Biochemist: The target is the LPS export ABC transporter periplasmic protein LptC, from a Gemmatimonadota bacterium.

Target sequence: MRPRTRVAPLVAALLGVLTACEQGSEPAAGPTDADGIQADQVVYGARQNMTTEGIRDAILDADSLFMWADSSHVYIEGLRLTVFSENGTREATITALRGRLSEANSELIATGDVVLTIAEGNREVRSEEIRFAPDTDRIWTDSAVVMTSGDCTVRGTRMQADMSFEDVRIWGTSGQECSSS

Starting minibinder: RRRFRVRIAEVVAAELSEDGKIVTLYVRDEDGKLYGSSEVSAEEYRALREAQPGKPLLILQIFLV

Structure prediction before any mutation:
């Protein structure tokens, strides 16, 4: 008599390993809002289209969307936001591991390996957190930031810009470093 | 100056693509016109409906003001 069957030990081991090893802190099934309330709805692999009078303004892609109707906010995993100019060309792209949107002020807080790419000037901004407030026409971070523009790089501890990325300020910088040619 | 508004809204219509792989979910704007959309896979749409039978689906609506 074998002490165990292959099916029983394998199933038990997989279930135990997955539960114990992949669950560092139970019981989070997903994020909660400020009051500890589970999301009303979770959507996987969503694309949100924004169009004004037949012209595409932006596309939001998400691996996961968590929505709280009562507290009027959205949490996003696997964030990609593409913003288009009036002629339909890609103007900017934002990617991050996580995002949070508030209905009250339409603020987006992007966190985790945030990359903002701006087509004009071939610019790229990297940080662990970037905030976007369209109501006040502002993009900013109070976290370490690296901006590249062509062959040049600026590093700082804080950044502010307008939503069009025309007026950019970076603090805590030791200057601009450019590669040759 | 452009401003985006974000709203969580109830789906009022759904449309399956010609290849049967994508479902587009629609909401109404403030004037009652169909507006705003979310695209999900047909598999995810079925899972959402099966998880919440008889309940309205929610989508994130993004629009300019």
């Amino acid at each position: 008599m074998r002490p165990r069957t292959r099916v029983a030990p394998l199933v038990a081991a997989l279930l135990g390993v997955l539960t114990a090893c992949e669950q560092g802190s139970e019981p989070a099934a997903g994020p909660t809002d400020a009051d500890g309330i589970q999301a009303d709805q979770v959507v996987y692999g969503a694309r949100q289209n924004m169009t004004t009078e037949g012209i595409r303004d932006a596309i939001l892609d998400a691996d996961s969307l968590f929505m709280w109707a009562d507290s009027s906010h959205v949490y996003i995993e696997g964030l990609r936001l593409t913003v288009f100019s009036e002629n339909g060309t890609r103007e900017a792209t934002i990617t991050a591991l996580r995002g949070r949107l508030s209905e009250a002020n339409s603020e987006l807080i992007a966190t985790g390996d945030v990359v903002l790419t701006i087509a004009e000037g071939n610019r790229e901004v990297r940080s662990e957190e970037i905030r976007f407030a369209p109501d006040t026409d502002r993009i900013w971070t109070d976290s370490a930031v690296v901006m590249t523009s062509g062959d040049c790089t600026v590093r700082g501890t804080r950044m502010q810009a307008d939503m069009s990325f025309e007026d950019v300020r970076i603090w805590g910088t030791s200057g601009q470093e450019c590669s040759s040619s | 100056r452009r401003r985006f508004r974000v709203r969580i809204a109830e789906v009022v219509a759904a449309e399956l693509s010609e290849d049967g792989k994508i479902v587009t979910l629609y909401v109404r704007d403030e004037d009652g016109k169909l507006y705003g959309s979310s695209e999900v896979s047909a598999e995810e749409y079925r899972a959402l409906r099966e998880a919440q039978p008889g309940k309205p689906l929610l989508i994130l609506q993004i629009f300019l003001v």

Structural biologist: Every structure and outcome here comes from computation, not measurement.

Biochemist: Binder Arg3 rests against target Asp135, and binder Glu39 pairs backbones with target Arg47. Would predicted binding be better or worse after Arg3Gln + Glu39Val?

Structural biologist: Worse, apparently, so we keep the starting design. The complex can no longer be placed reliably. Both substitutions remove a charge near an oppositely charged target residue, which may matter, but their effects can't be separated.

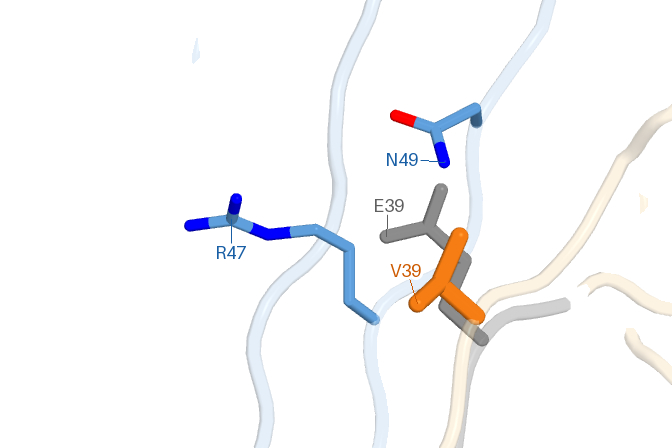
Glu39Val by target Arg47 and Asn49, with the old side chain gray, the new one orange and target residues blue. These views use one predicted model apiece and draw its polar contacts as dashes; the discussion ignores those that don't recur across predictions.

Biochemist: Binder Ile59, on strand 4, just grazes target Gln48 and Met67. What happens to binding with Ile59Thr?

Structural biologist: Predicted binding increases, and this becomes the working design. Threonine is also branched, though smaller and more polar. It grazes the same residues, so the contacts don't explain the gain.

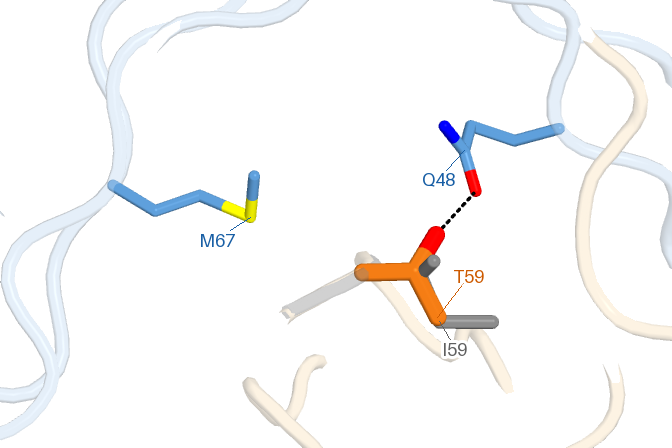
Ile59Thr by target Gln48 and Met67, with the old binder overlaid on the new pose.

Biochemist: Binder Pro53 sits in a loop without lasting target contact. Does Pro53Ala reduce predicted affinity?

Structural biologist: Yes, it does, so proline stays. Alanine makes no lasting contact either. Binder Ser38 and Leu60 gain contacts with target Gln48, but binder Leu48 leaves target Val43. Proline's rigidity may help position the neighboring helix.

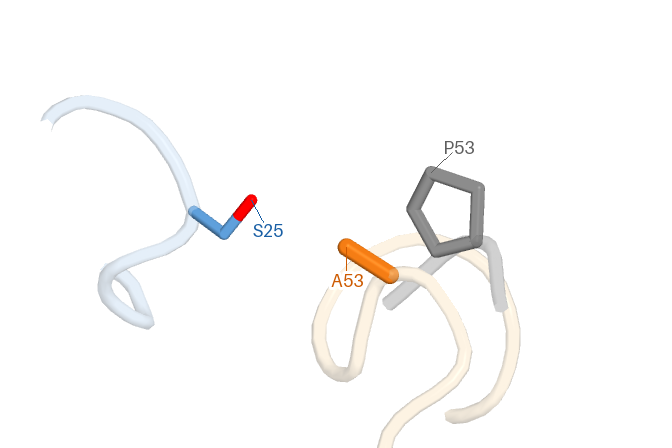
Pro53Ala, shown with target Ser25.

Biochemist: Binder Leu48, on the helix, lies against target Gln41 and Val43. Is binding diminished in the Leu48Phe candidate?

Structural biologist: Yes, greatly diminished in the prediction, and we keep leucine. The ring touches Gln41 but loses Val43, and binder Phe4 loses target Pro134. A bulky aromatic probably fits poorly between the helix and this target strand.

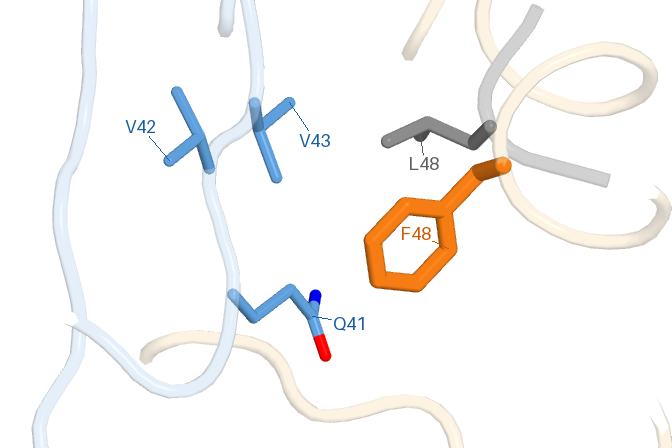
Leu48Phe by target Gln41, Val42 and Val43.

Biochemist: Binder Ile8 touches target Met67, Trp68, Ala69, Ser72 and Val74, and binder Ser38 hydrogen-bonds to target Gln48. Binder Val40 skims target Val43, Gly45 and Ala46, while binder Lys55 has no regular partner. Is binding better after Ile8Val + Ser38Arg + Val40Ile + Lys55Arg, or not?

Structural biologist: Not. It's predicted to be far worse, and all four are dropped. No trustworthy arrangement of the complex emerges. A long arginine might crowd Gln48, but any of the substitutions could contribute.

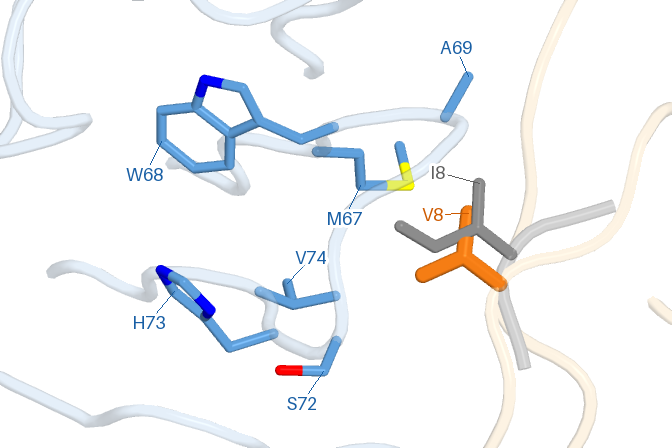
Ile8Val by target Met67, Trp68, Ala69, Ser72, His73 and Val74.

Biochemist: Binder Phe4, on strand 1, touches target Pro134 and hydrogen-bonds through its backbone to target Ser106. Verdict on Phe4Gly?

Structural biologist: Neutral in the prediction, so phenylalanine stays. Glycine only brushes target Ser106 and Asp135, the binder repositions, and its Ser38 settles against target Gln48. The ring seems dispensable here, perhaps because the adjustment compensates.

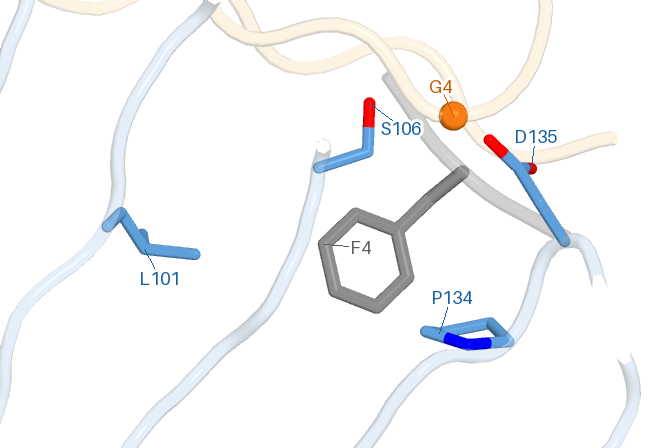
Phe4Gly by target Leu101, Ser106, Pro134 and Asp135.

Biochemist: Binder Leu57, on strand 4, makes only glancing contact with target Gln41. Would the binder do better or worse after Leu57Glu?

Structural biologist: Much worse, by the prediction, so it's discarded. Glutamate finds no lasting partner, and the binder moves. Its Phe4 gains target Glu107, Leu108 and Phe132, but its Ile8 loses target Ser72 and Val74, and its Leu48 loses target Val43. A charge here may disturb the binder's own hydrophobic packing.

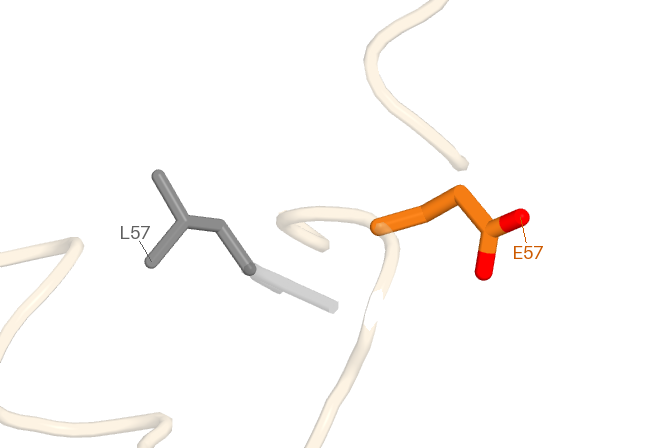
Leu57Glu, with the old binder overlaid on the new pose and no target residue near enough to draw.

Biochemist: Binder Ser38 hydrogen-bonds to target Gln48, and binder Leu60 nestles against target Gln48, Leu65 and Val74. Suppose we introduce Ser38Thr + Leu60Phe. What happens?

Structural biologist: Computed binding increases, and both enter the working design. Threonine preserves the hydrogen bond. Phenylalanine keeps leucine's partners and adds a backbone hydrogen bond to Gln48, while binder Val40 closes onto target Ala46. Both larger side chains may fit more snugly, though neither can be credited alone.

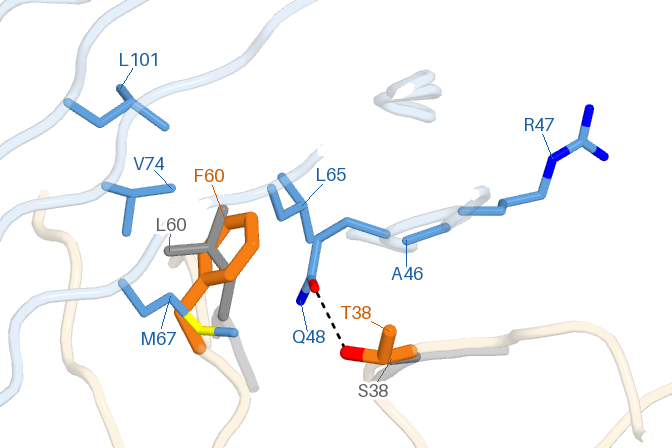
Leu60Phe and Ser38Thr by target Ala46, Arg47, Gln48, Leu65, Met67, Val74 and Leu101.

Biochemist: So binder Phe60 contacts target Gln48, Leu65 and Val74. Does Phe60Gln reduce affinity?

Structural biologist: No, predicted affinity is about the same, and we retain phenylalanine. The binder reseats, its Val6 replacing its Ile8 against target Ser72 and Val74. Glutamine touches target Val43, Leu65 and Met67, and its side chain hydrogen-bonds to the backbone of target Gln41 and Leu65. Those bonds may offset losing the ring.

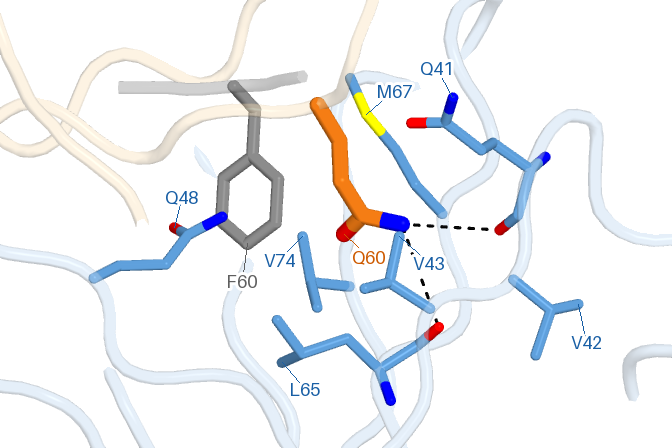
Phe60Gln by target Gln41, Val42, Val43, Gln48, Leu65, Met67 and Val74, with the old binder overlaid on the new pose.

Biochemist: Binder Ile8, on strand 1, sits against target Met67, Ala69, Ser72 and Val74. Is binding diminished with Ile8Met?

Structural biologist: No, it's predicted to be enhanced, and methionine joins the working design. Oddly, it holds no consistent target contact in this prediction. Binder Val6 moves from target Leu101 to Ser72 and Val74, binder Arg2 pairs backbones with target Asp135, and binder Phe60 stops leaning on target Gln48. Flexible methionine may let the strand settle more favorably.

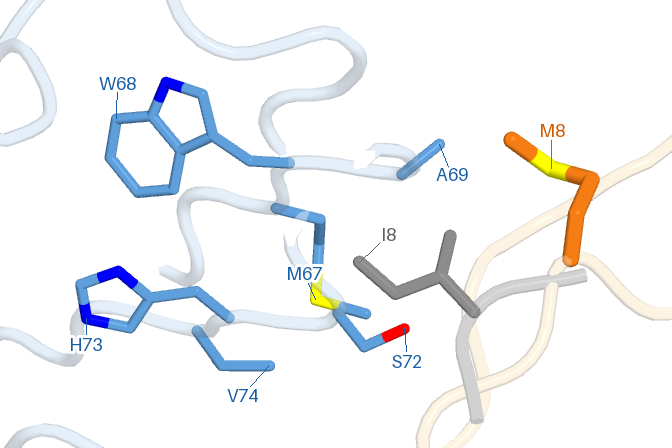
Ile8Met by target Met67, Trp68, Ala69, Ser72, His73 and Val74.

Biochemist: Binder Arg2 forms a salt bridge with target Asp57 and hydrogen-bonds to Thr52 and Asp135. Binder Tyr35 grazes target Thr51. Binder Leu58 and Phe60 make backbone bonds to target Gln41, and Phe60 also reaches target Asp40, Gln48 and Met67 through Ala69. Is binding better after Arg2Gln + Tyr35Ile + Leu58Ile + Phe60Asn, or not?

Structural biologist: Not. The prediction is far worse, so none is kept. Gln2 reduces the salt bridge to a hydrogen bond, Ile35 still just grazes, and Ile58 loses its bond. Asn60 hydrogen-bonds to target Asp40 and Gln41 but gives up Gln48, Trp68 and Ala69. Binder Val40 and Glu44 also lose contacts, so the damage looks widespread, with no single culprit established.

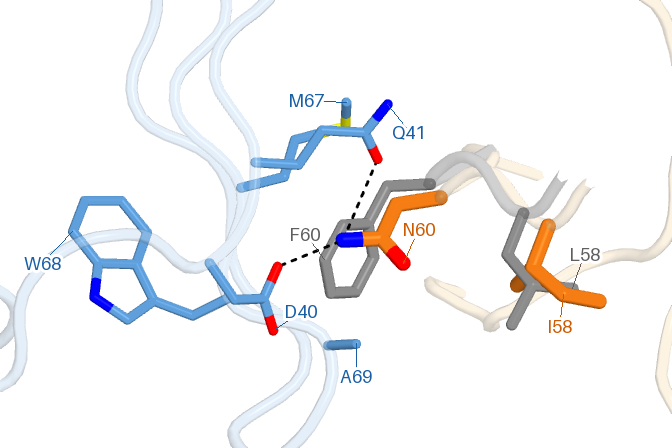
Phe60Asn and Leu58Ile by target Asp40, Gln41, Met67, Trp68 and Ala69.

Biochemist: Binder Arg1 and Arg2 form salt bridges with target Asp137 and Asp57, respectively. Binder Leu48 touches target Val43, and binder Ile62 meets target Met50, Val74 and Leu101, with a backbone bond to Gln48. Verdict on Arg1Asn + Arg2Gln + Leu48Ile + Ile62Leu?

Structural biologist: Strongly detrimental in the prediction, and the working design stands. The binder sits differently, and both salt bridges vanish, as does binder Arg3's with target Asp135. Ile48 keeps Val43, while Leu62 trades Val74 for target Leu60 and loses its backbone bond. Less positive charge beside these aspartates may hurt, but that isn't isolated.

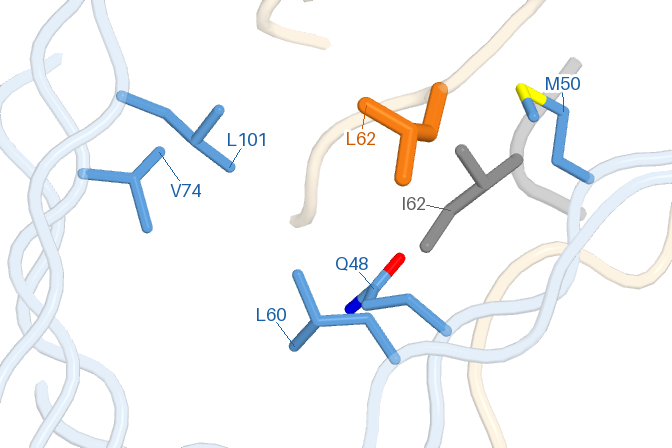
Ile62Leu by target Gln48, Met50, Leu60, Val74 and Leu101.

Biochemist: Binder Arg1 touches target Asp135 and bridges to Asp137, and binder Val6 touches target Ser72 and Val74. Binder Leu57 has no persistent partner, and binder Thr59 hydrogen-bonds to target Gln41. Would binding be better or worse after Arg1Asp + Val6Ile + Leu57Phe + Thr59Ile?

Structural biologist: Better, as modelled, and all four enter the working design. Ile6 keeps valine's partners and adds target Met67, His73 and Leu101. The restored Ile59 swaps the hydrogen bond for contact with target Val43, and Phe57 stays off the target. Asp1 touches only Asp135, so that salt bridge is expendable here. Fuller hydrophobic contact plausibly helps, though the credit can't be divided.

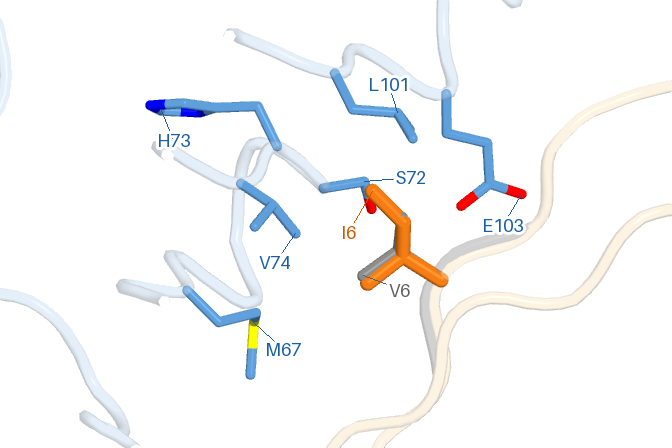
Val6Ile by target Met67, Ser72, His73, Val74, Leu101 and Glu103.

Biochemist: Binder Arg3 forms a salt bridge with target Asp135 and bonds to Glu103's backbone. Binder Phe4 lies against target Leu101, Ser106 through Leu108, and Pro134. Binder Ser37 hydrogen-bonds to target Asn49, and binder Gln52 brushes target Gln41. What happens with Arg3His + Phe4Tyr + Ser37Met + Gln52Phe?

Structural biologist: Predicted binding decreases sharply, so we discard them. His3 still touches Asp135 but loses both polar interactions, and Met37 bonds to Asn49 only through its backbone. Tyr4 and Phe52 keep the previous contacts, while binder Ile6 and Met8 lose target Met67. The missing polar bonds are plausible causes, though unproven.

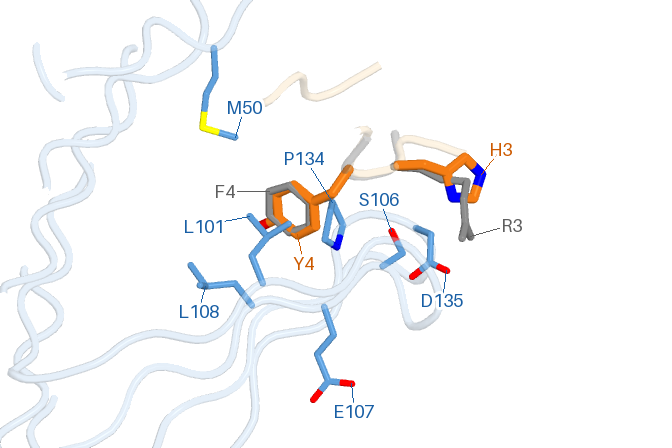
Phe4Tyr and Arg3His by target Met50, Leu101, Ser106, Glu107, Leu108, Pro134 and Asp135.

Biochemist: Binder Met8 now touches target Met67, and binder Phe60 contacts target Gln41, Val43, Gln48, Leu65, Met67 and Val74. Does Met8Ile + Phe60Tyr reduce affinity?

Structural biologist: No, expected affinity stays about level, and the working design is unchanged. Ile8 touches target Ala69. Tyr60 keeps the backbone bonds and hydrogen-bonds to target Asp40, exchanging Val43, Leu65 and Val74 for Trp68 and Ala69. Gains and losses may cancel.

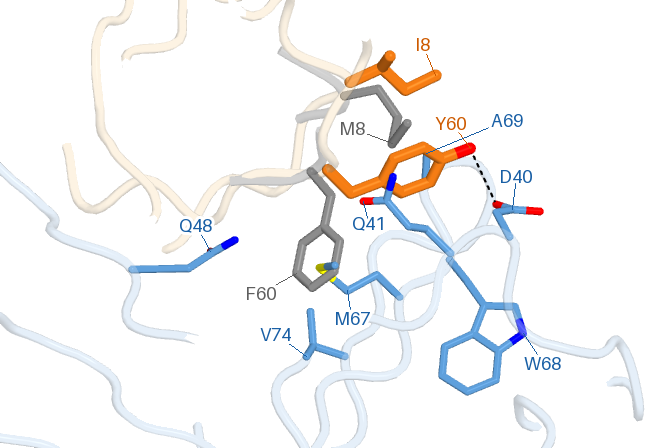
Phe60Tyr and Met8Ile by target Asp40, Gln41, Gln48, Met67, Trp68, Ala69 and Val74.

Biochemist: Binder Leu58 hydrogen-bonds through its backbone to target Gln41. Is binding diminished with Leu58Phe?

Structural biologist: No, it's essentially undiminished in the prediction, and leucine stays. Phenylalanine makes the same bond, probably because that contact needs only a well-placed backbone.

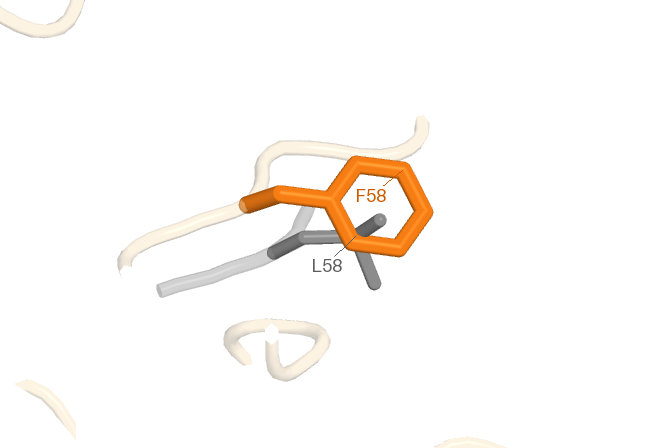
Leu58Phe, with no target residue near enough to draw.

Biochemist: Which design comes out best overall?

Structural biologist: The one carrying Arg1Asp + Val6Ile + Ile8Met + Ser38Thr + Leu57Phe + Leu60Phe. Its predicted binding is far better than the starting design's, with a confidently modelled interface.

Final sequence: DRRFRIRMAEVVAAELSEDGKIVTLYVRDEDGKLYGSTEVSAEEYRALREAQPGKPFLIFQIFLV

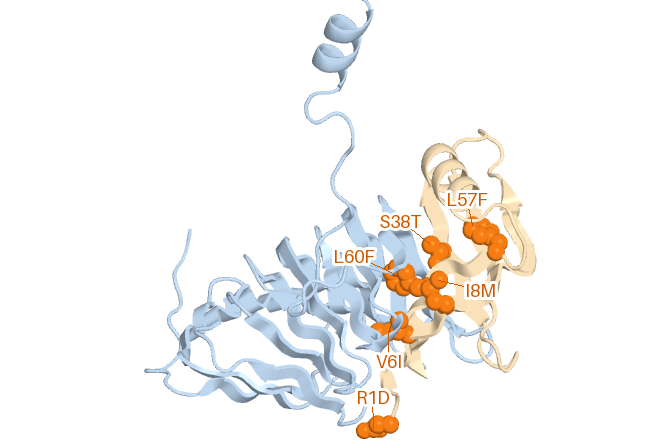
The final complex, with the target pale blue, the binder pale orange and side chains that differ from the start as orange spheres.

Biochemist: What does this target want from a binder?

Structural biologist: The predictions favor backbone hydrogen bonding along target Gln41 and Arg47 through Asn49, supplied by binder positions 37, 39, 58, 60 and 62. Small hydroxyl side chains at binder 37 and 38 add bonds to target Asn49 and Gln48.

They also favor hydrophobic cover over target Val43, Met50, Leu65, Met67, Val74 and Leu101, from binder Ile6, Met8, Leu48, Ile59, Phe60 and Ile62. Position 60 also tolerates glutamine, and tyrosine alongside Ile8. Binder Phe4 makes broad contact, though glycine matched it in an earlier design. Binder Arg2, Arg3 and Arg7 meet target Asp57, Asp135 and Glu103, respectively. Candidates replacing Arg2 or Arg3 fared worse, but always carried other substitutions.

Finally, the predictions favor avoiding phenylalanine at binder 48, glutamate at 57 and alanine in place of Pro53. Those last two positions scarcely meet the target, so residues that may support the binder's own shape deserve care too.